# Minibinder variants against a cupin domain-containing protein

The target is a cupin domain-containing protein from Streptomyces.

Target sequence: MPYLAQPDQQQTLEWLHGGLFTILLDSQATEGQLTIGRFDVPKDEAPPFHMHTREDEVFLLLKGEALVWVGDERHELSEGGIVYLPRNLPHSYRITSERADLLLMTTPGGIEEMFRHAGRDITTPRPEGFEITKERLTEAAALRGNVLLGPPR

Starting binder sequence: NKKVPEFIKERIKKILEKVKKLGVDSEKLEKVIEKLEKPEEMDLEEVFYVLQFFLLYVVELAEENGGSEDYKEVAEEARKLIMEALEEIKKNN

Structure prediction before any mutation:
Amino acid sequence: MPYLAQPDQQQTLEWLHGGLFTILLDSQATEGQLTIGRFDVPKDEAPPFHMHTREDEVFLLLKGEALVWVGDERHELSEGGIVYLPRNLPHSYRITSERADLLLMTTPGGIEEMFRHAGRDITTPRPEGFEITKERLTEAAALRGNVLLGPPR
Amino acid sequence: NKKVPEFIKERIKKILEKVKKLGVDSEKLEKVIEKLEKPEEMDLEEVFYVLQFFLLYVVELAEENGGSEDYKEVAEEARKLIMEALEEIKKNN
């Protein structure tokens, strides 16, 4: 079925380091074939070193700069740059600009389950002391077969 | 629910012996170690999941101990075992 959502119809989650993750294309809308999300994140935002076992991932850097580790190699990713991260390949990134704006695309879809589990919908009251703890992130990652392999690089 | 292969049980035993010699001053890590000491009570996927918490808490101890190379070595061994467990899960699926 076709799907259309304007910005005010999209779900935004509070994420790591005060960043935001907006679900642009929910996997339910694509019958599990595709998920698209958008990060608005600050300098030094970095997930743990990790690997996806179920999804191939694409990052498109709309604004900003980042370092990306793909397997054993470190790369600079600049504005307009794209990186393809196939499943079962350990990787990480770190935002090096003041802010960054990135598209996350995965095939198949479903990664938003992790973000919904660990993050906080910004339209809900913020719990006092809200934090995405290491334990919460590990539990959320496991929901989608994401394997945490070490600290942020 | 798959049984944990013997070579994985032996690797768990070795990793636990190493971390205990270095010291386990972490209530969270102690609880994870207790589970890993009884791998027969878990299937392979449960061990794979618990090992990730083990890695998380060992990395924390390394940081709390000034980036200790000994704890970092245990973390690296845990990471390798996590990858081996995943490979076994894939072979049996």

All structures here are predicted, and every shift in binding is a computational model's judgement of those structures, not a measurement.

## Y57F and E63A

Binder Y57, in helix 3, lies against target E135 and hydrogen-bonds to it, while binder E63 has no lasting target contact. The double mutant is a far poorer predicted binder than the start, which remains the parent sequence. It cannot be placed reliably on the target. Losing the tyrosine hydroxyl is a plausible cause, though the two changes are not separated.

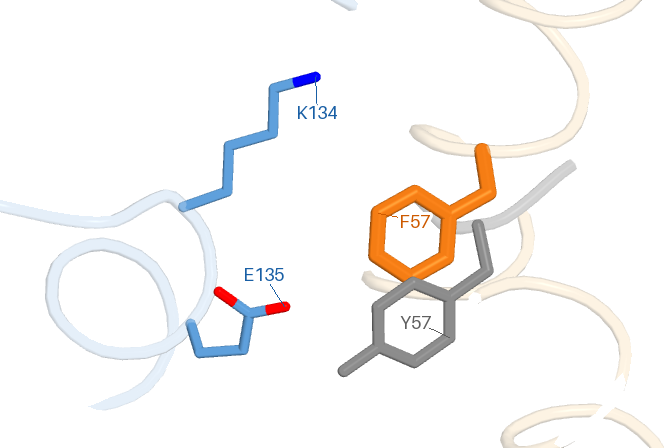
Y57F beside target K134 and E135, with the old side chain in gray, the new one in orange and target residues in blue. Dashes in these pictures mark polar contacts in a single prediction; the text follows the consensus of the predictions, so the two can differ.

## Y49D

In helix 3, binder Y49 rests on target A142. Aspartate here makes a poorer predicted binder, and the change is dropped. Its position on the target is uncertain, but a short, charged side chain probably covers the alanine methyl group less well than a ring does.

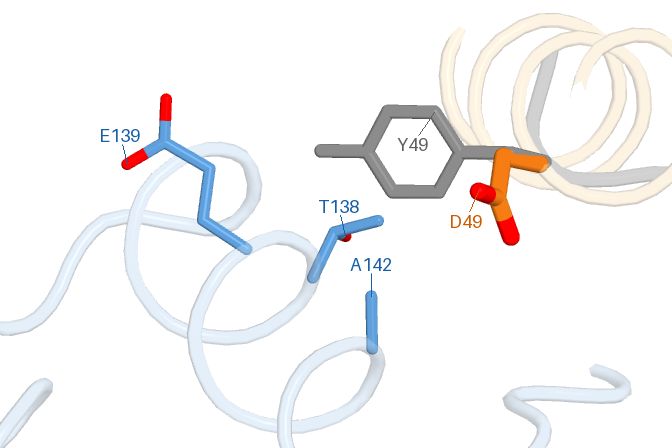
Y49D with target T138, E139 and A142.

## L56R

Binder L56, also in helix 3, leans on target K134. The arginine mutant is a far poorer predicted binder, so leucine stays. No dependable complex emerges, possibly because the new positive charge repels the target lysine.

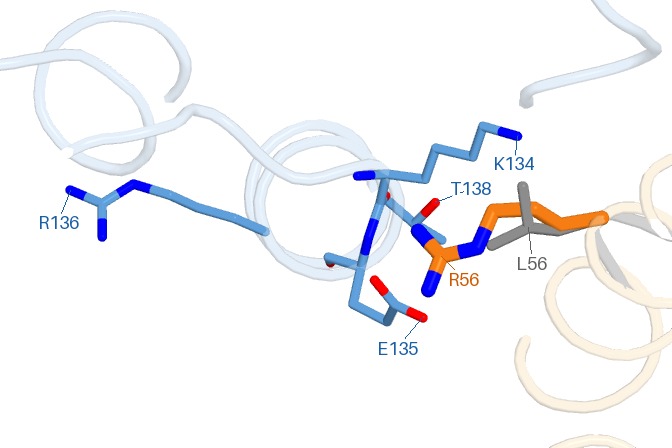
L56R laid onto the parent sequence's pose, near target K134, E135, R136 and T138.

## Q52E and E60D

Binder Q52 touches target V147 and hydrogen-bonds to the backbone of L148; binder E60 forms a salt bridge with target K134. Together the changes give a poorer predicted binder and are discarded. The binding geometry is unclear. Glutamate lacks the amide's hydrogen-bond donor and aspartate shortens the acid's reach, but this mutant isolates neither effect.

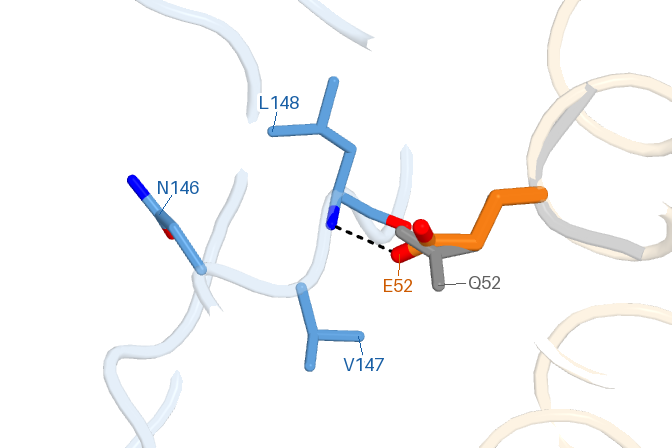
Q52E alongside target N146, V147 and L148.

## F53H and R79W

Binder F53 covers target E135 and T138. From helix 4, binder R79 lies on target L149 and hydrogen-bonds to its backbone. This mutant is a far poorer predicted binder, leaving the parent sequence unchanged. Its placement is unreliable; a more polar ring at 53, a bulky one at 79, or both could disturb the fit.

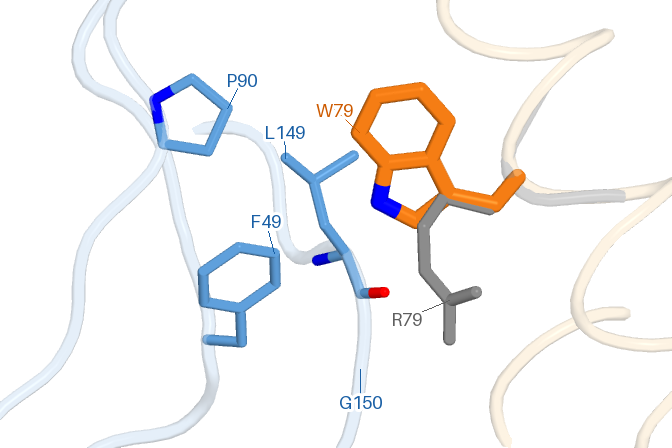
R79W superimposed on the parent sequence's pose, with target F49, P90, L149 and G150.

## V59H

Binder V59, in helix 3, contacts P151 on a target strand. With histidine, the design is a better predicted binder and becomes the parent sequence. H59 still meets P151, and its flat ring may suit the proline ring better than branched valine does. The gain comes even though binder R79 loses its hydrogen bond to the target L149 backbone.

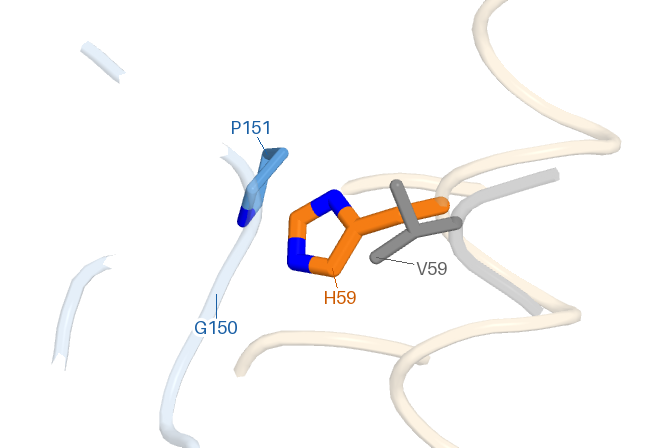
V59H next to target G150 and P151.

## E60L and K90E

Binder E60 pairs with the charge of target K134, and binder K90 hydrogen-bonds to target loop residue N88. The result is a far poorer predicted binder, and neither change is kept. No bound arrangement is predicted with confidence. The cost could come from removing the salt bridge, from replacing a hydrogen-bond donor with an acid at 90, or from both.

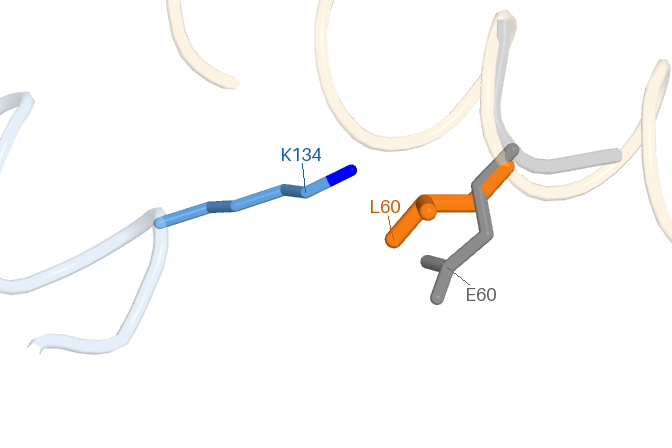
E60L near target K134.

## F48L and K90Q

Binder F48 sits against target V147, while binder K90 hydrogen-bonds to target N88. This pair yields a far better predicted binder, and both changes join V59H in the parent sequence. L48 only grazes V147, Q90 keeps the bond to N88, and binder L86 gains contact with target M51. A smaller residue at 48 or a neutral one at 90 may let helix 4 settle better, but neither can be credited alone.

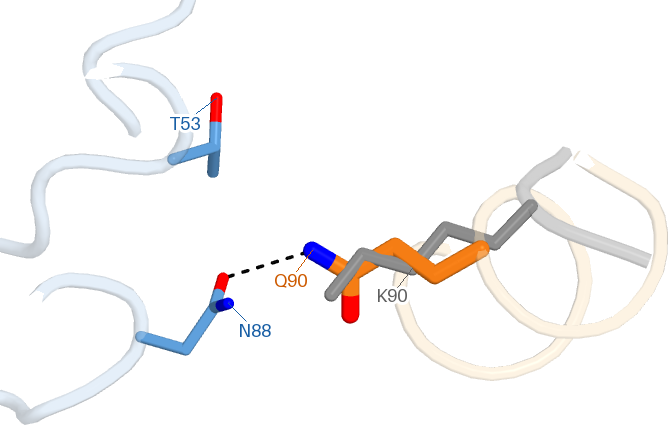
K90Q with target T53 and N88.

## E34K

Binder E34, in helix 2, makes no persistent contact with the target. Reversing its charge gives a comparable predicted binder, and the change is not retained. K34 finds no steady partner either, which probably explains the indifference.

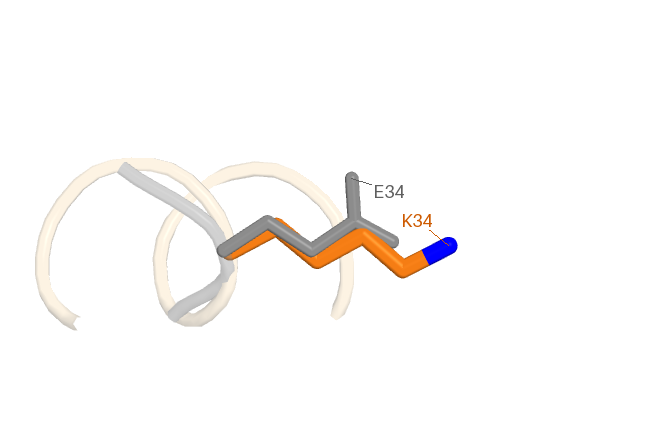
E34K, with no target residue close enough to draw.

## Y49F

Binder Y49, which touches target A142, loses its hydroxyl. The mutant is about as good a predicted binder as the parent sequence, which keeps tyrosine. Binder F49 contacts target T138, E139 and A142. Taken with Y49D, this suggests that the ring matters more than the hydroxyl.

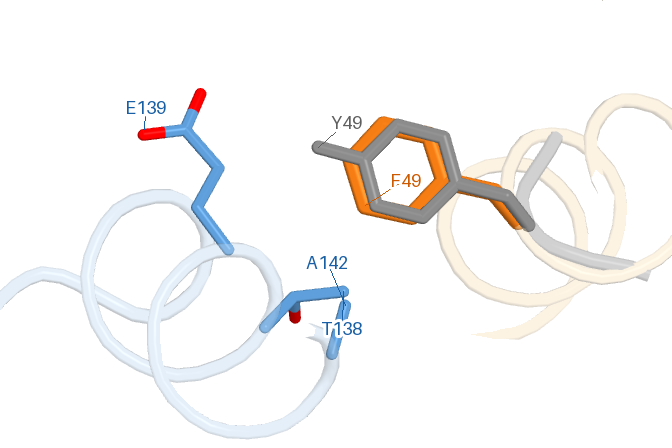
Y49F against target T138, E139 and A142.

## L55K and L56K

Binder L55 rests on target L149, and its neighbour L56 on target K134. Two lysines make a far poorer predicted binder, so both leucines remain. There is no trustworthy bound structure. Charge against nonpolar L149 is probably costly, and repulsion from K134 would agree with L56R, though the share of each is unknown.

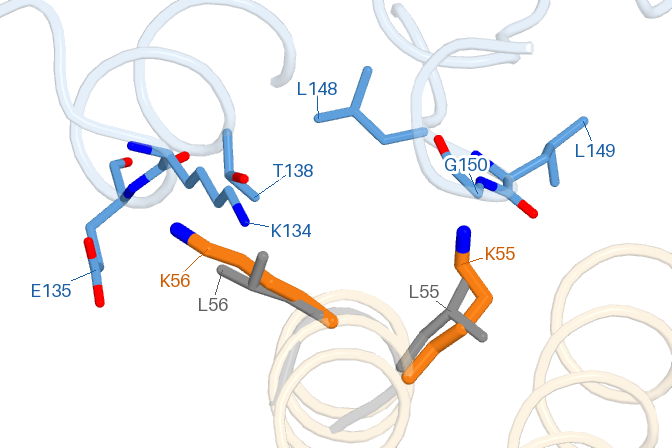
L55K and L56K overlaid on the parent sequence's pose, with target K134, E135, T138, L148, L149 and G150.

## L86T

Binder L86, in helix 4, reaches target M51, T53 and V147. The threonine mutant is a better predicted binder and takes over as the parent sequence. T86 retains only M51, while binder M83 now also touches target P90. The smaller side chain may allow the helix to seat more comfortably by that loop.

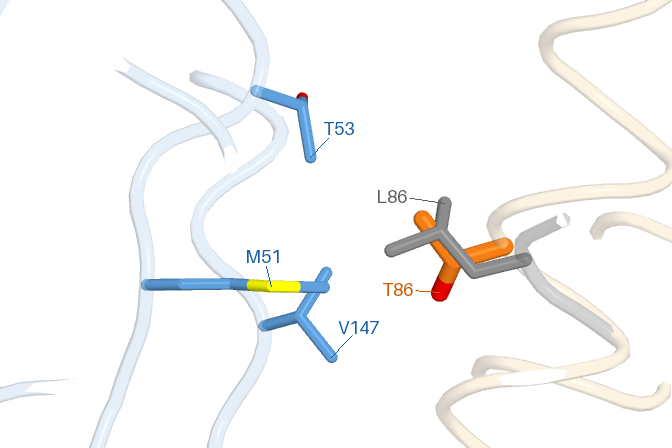
L86T among target M51, T53 and V147.

## M83Q

Binder M83 spans target M51, P90 and L149. Glutamine produces neither a better nor a poorer predicted binder, and methionine stays. Q83 touches only L149; the contacts do not explain why losing the others costs so little.

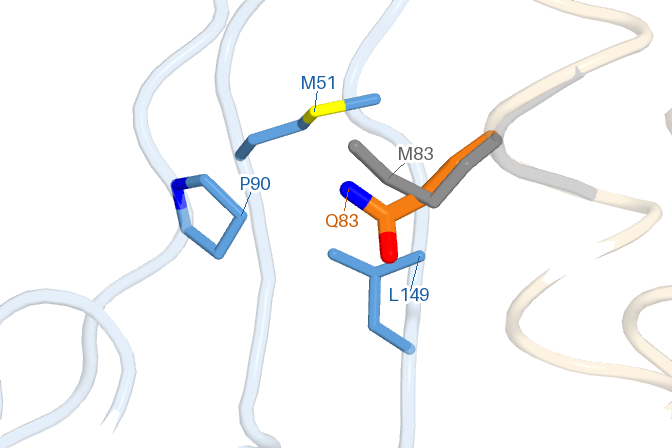
M83Q with target M51, P90 and L149.

## H59K

Binder H59 lies against target P151. Lysine in its place gives a poorer predicted binder and is not carried forward. K59 still touches the proline, and binder L48 gains contact with target V147. As with valine, contact alone seems to be worth less than a ring against P151.

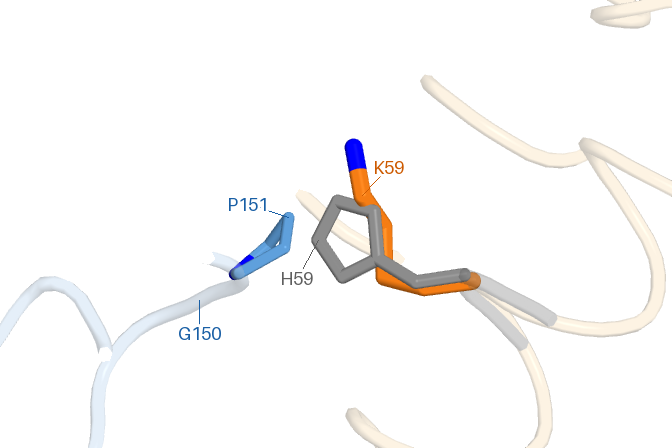
H59K beside target G150 and P151.

## L56A

In the current parent sequence, binder L56 touches target K134 and E135. Trimming it leaves a similarly good predicted binder, and the change is not adopted. A56 hardly reaches K134, but binder E60 now lies against that lysine in a salt bridge, and binder Y49 picks up target T138. These contacts may compensate, suggesting that the trouble with L56R lies in added charge or length more than in losing leucine.

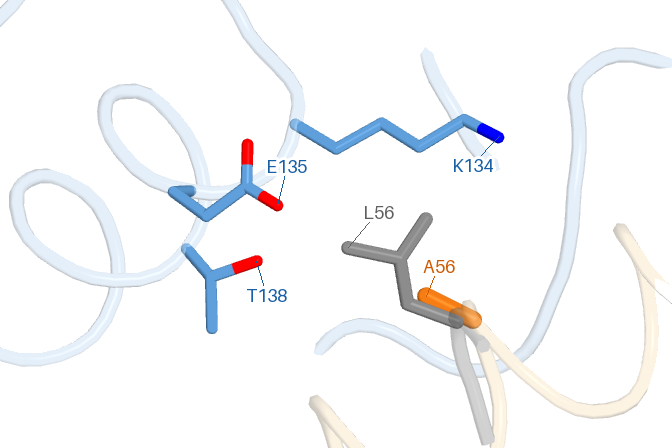
L56A near target K134, E135 and T138.

## E60D and R79E

Binder E60 now sits near the like charge of target E135, and binder R79 lies on target L149. As a predicted binder, the mutant is about level with the parent sequence, which stands. D60 forms a salt bridge with target K134, and E79 still touches L149. Binder Y49 gains target T138, while binder L56 loses E135. Both changes may be tolerated, which would implicate Q52E in the earlier pair, or their effects may cancel.

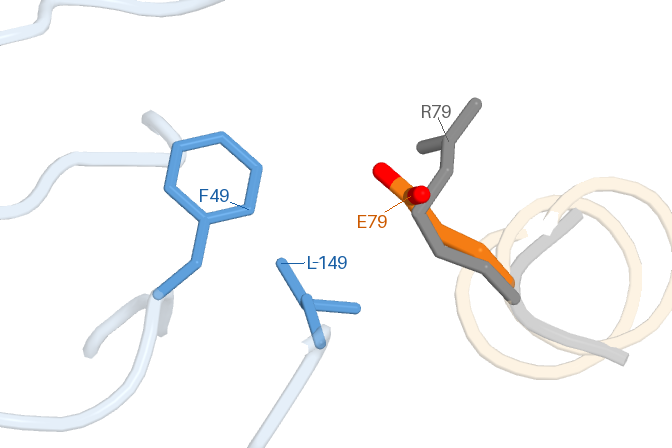
R79E with target F49 and L149.

## Y57K

Binder Y57 still covers target E135 and hydrogen-bonds to it. The lysine mutant is a poorer predicted binder and is set aside. Despite its complementary charge, K57 holds no stable target contact. Binder L56 trades target E135 for G150, binder Y49 gains target T138, and binder E60 pairs with target K134. Tyrosine probably presents its donor more firmly than flexible lysine can.

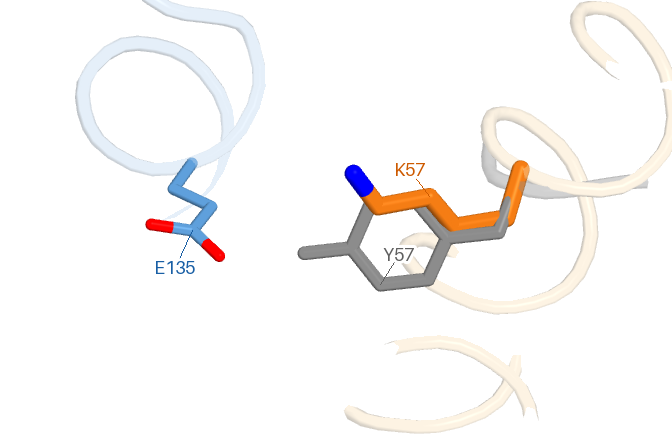
Y57K near target E135.

## Final design

The best design carries F48L, V59H, L86T and K90Q, and is a far better predicted binder than the start, with a confidently modelled interface.

Final sequence: NKKVPEFIKERIKKILEKVKKLGVDSEKLEKVIEKLEKPEEMDLEEVLYVLQFFLLYVHELAEENGGSEDYKEVAEEARKLIMEATEEIQKNN

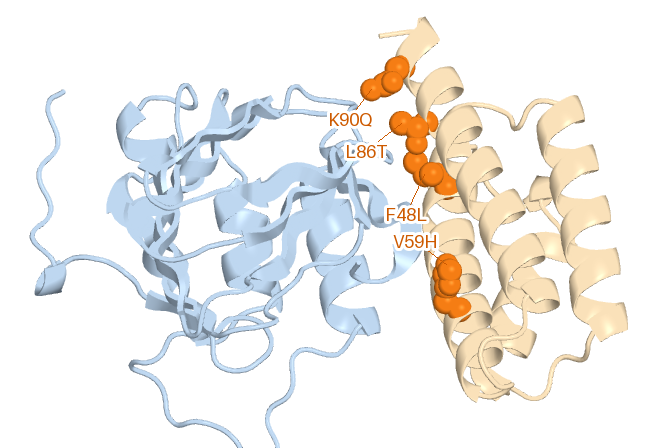
The whole final complex, with the target in pale blue, the binder in pale orange and side chains that differ from the start as orange spheres.

## What this target wants from a binder

Against the target helix from K134 to A142, the predictions favor an aromatic ring at binder 49, tyrosine at 57 and an uncharged residue, leucine or alanine, at 56. Binder F53 also covers this helix, but is never changed alone. The salt bridge from binder K28 to target E135 is present but untested.

Along the target strand from V147 to P151, they favor histidine at binder 59 over valine or lysine. Binder Q52 supplies a backbone hydrogen bond, and L55 and I82 give nonpolar cover to target L149. The case for keeping Q52 and L55 rests on double mutants, and I82 is untested.

Near target M51, threonine is preferred to leucine at binder 86, while 83 accepts methionine or glutamine. Leucine at binder 48 and glutamine at 90, the latter bonding to target N88, are favored as a pair.

The predictions argue against aspartate at binder 49 and against new positive charges on the contact face of helix 3, at 56, 57, 59 and possibly 55. They also show that broader contact need not be better, since the smaller residues kept at 48 and 86 each touch less of the target.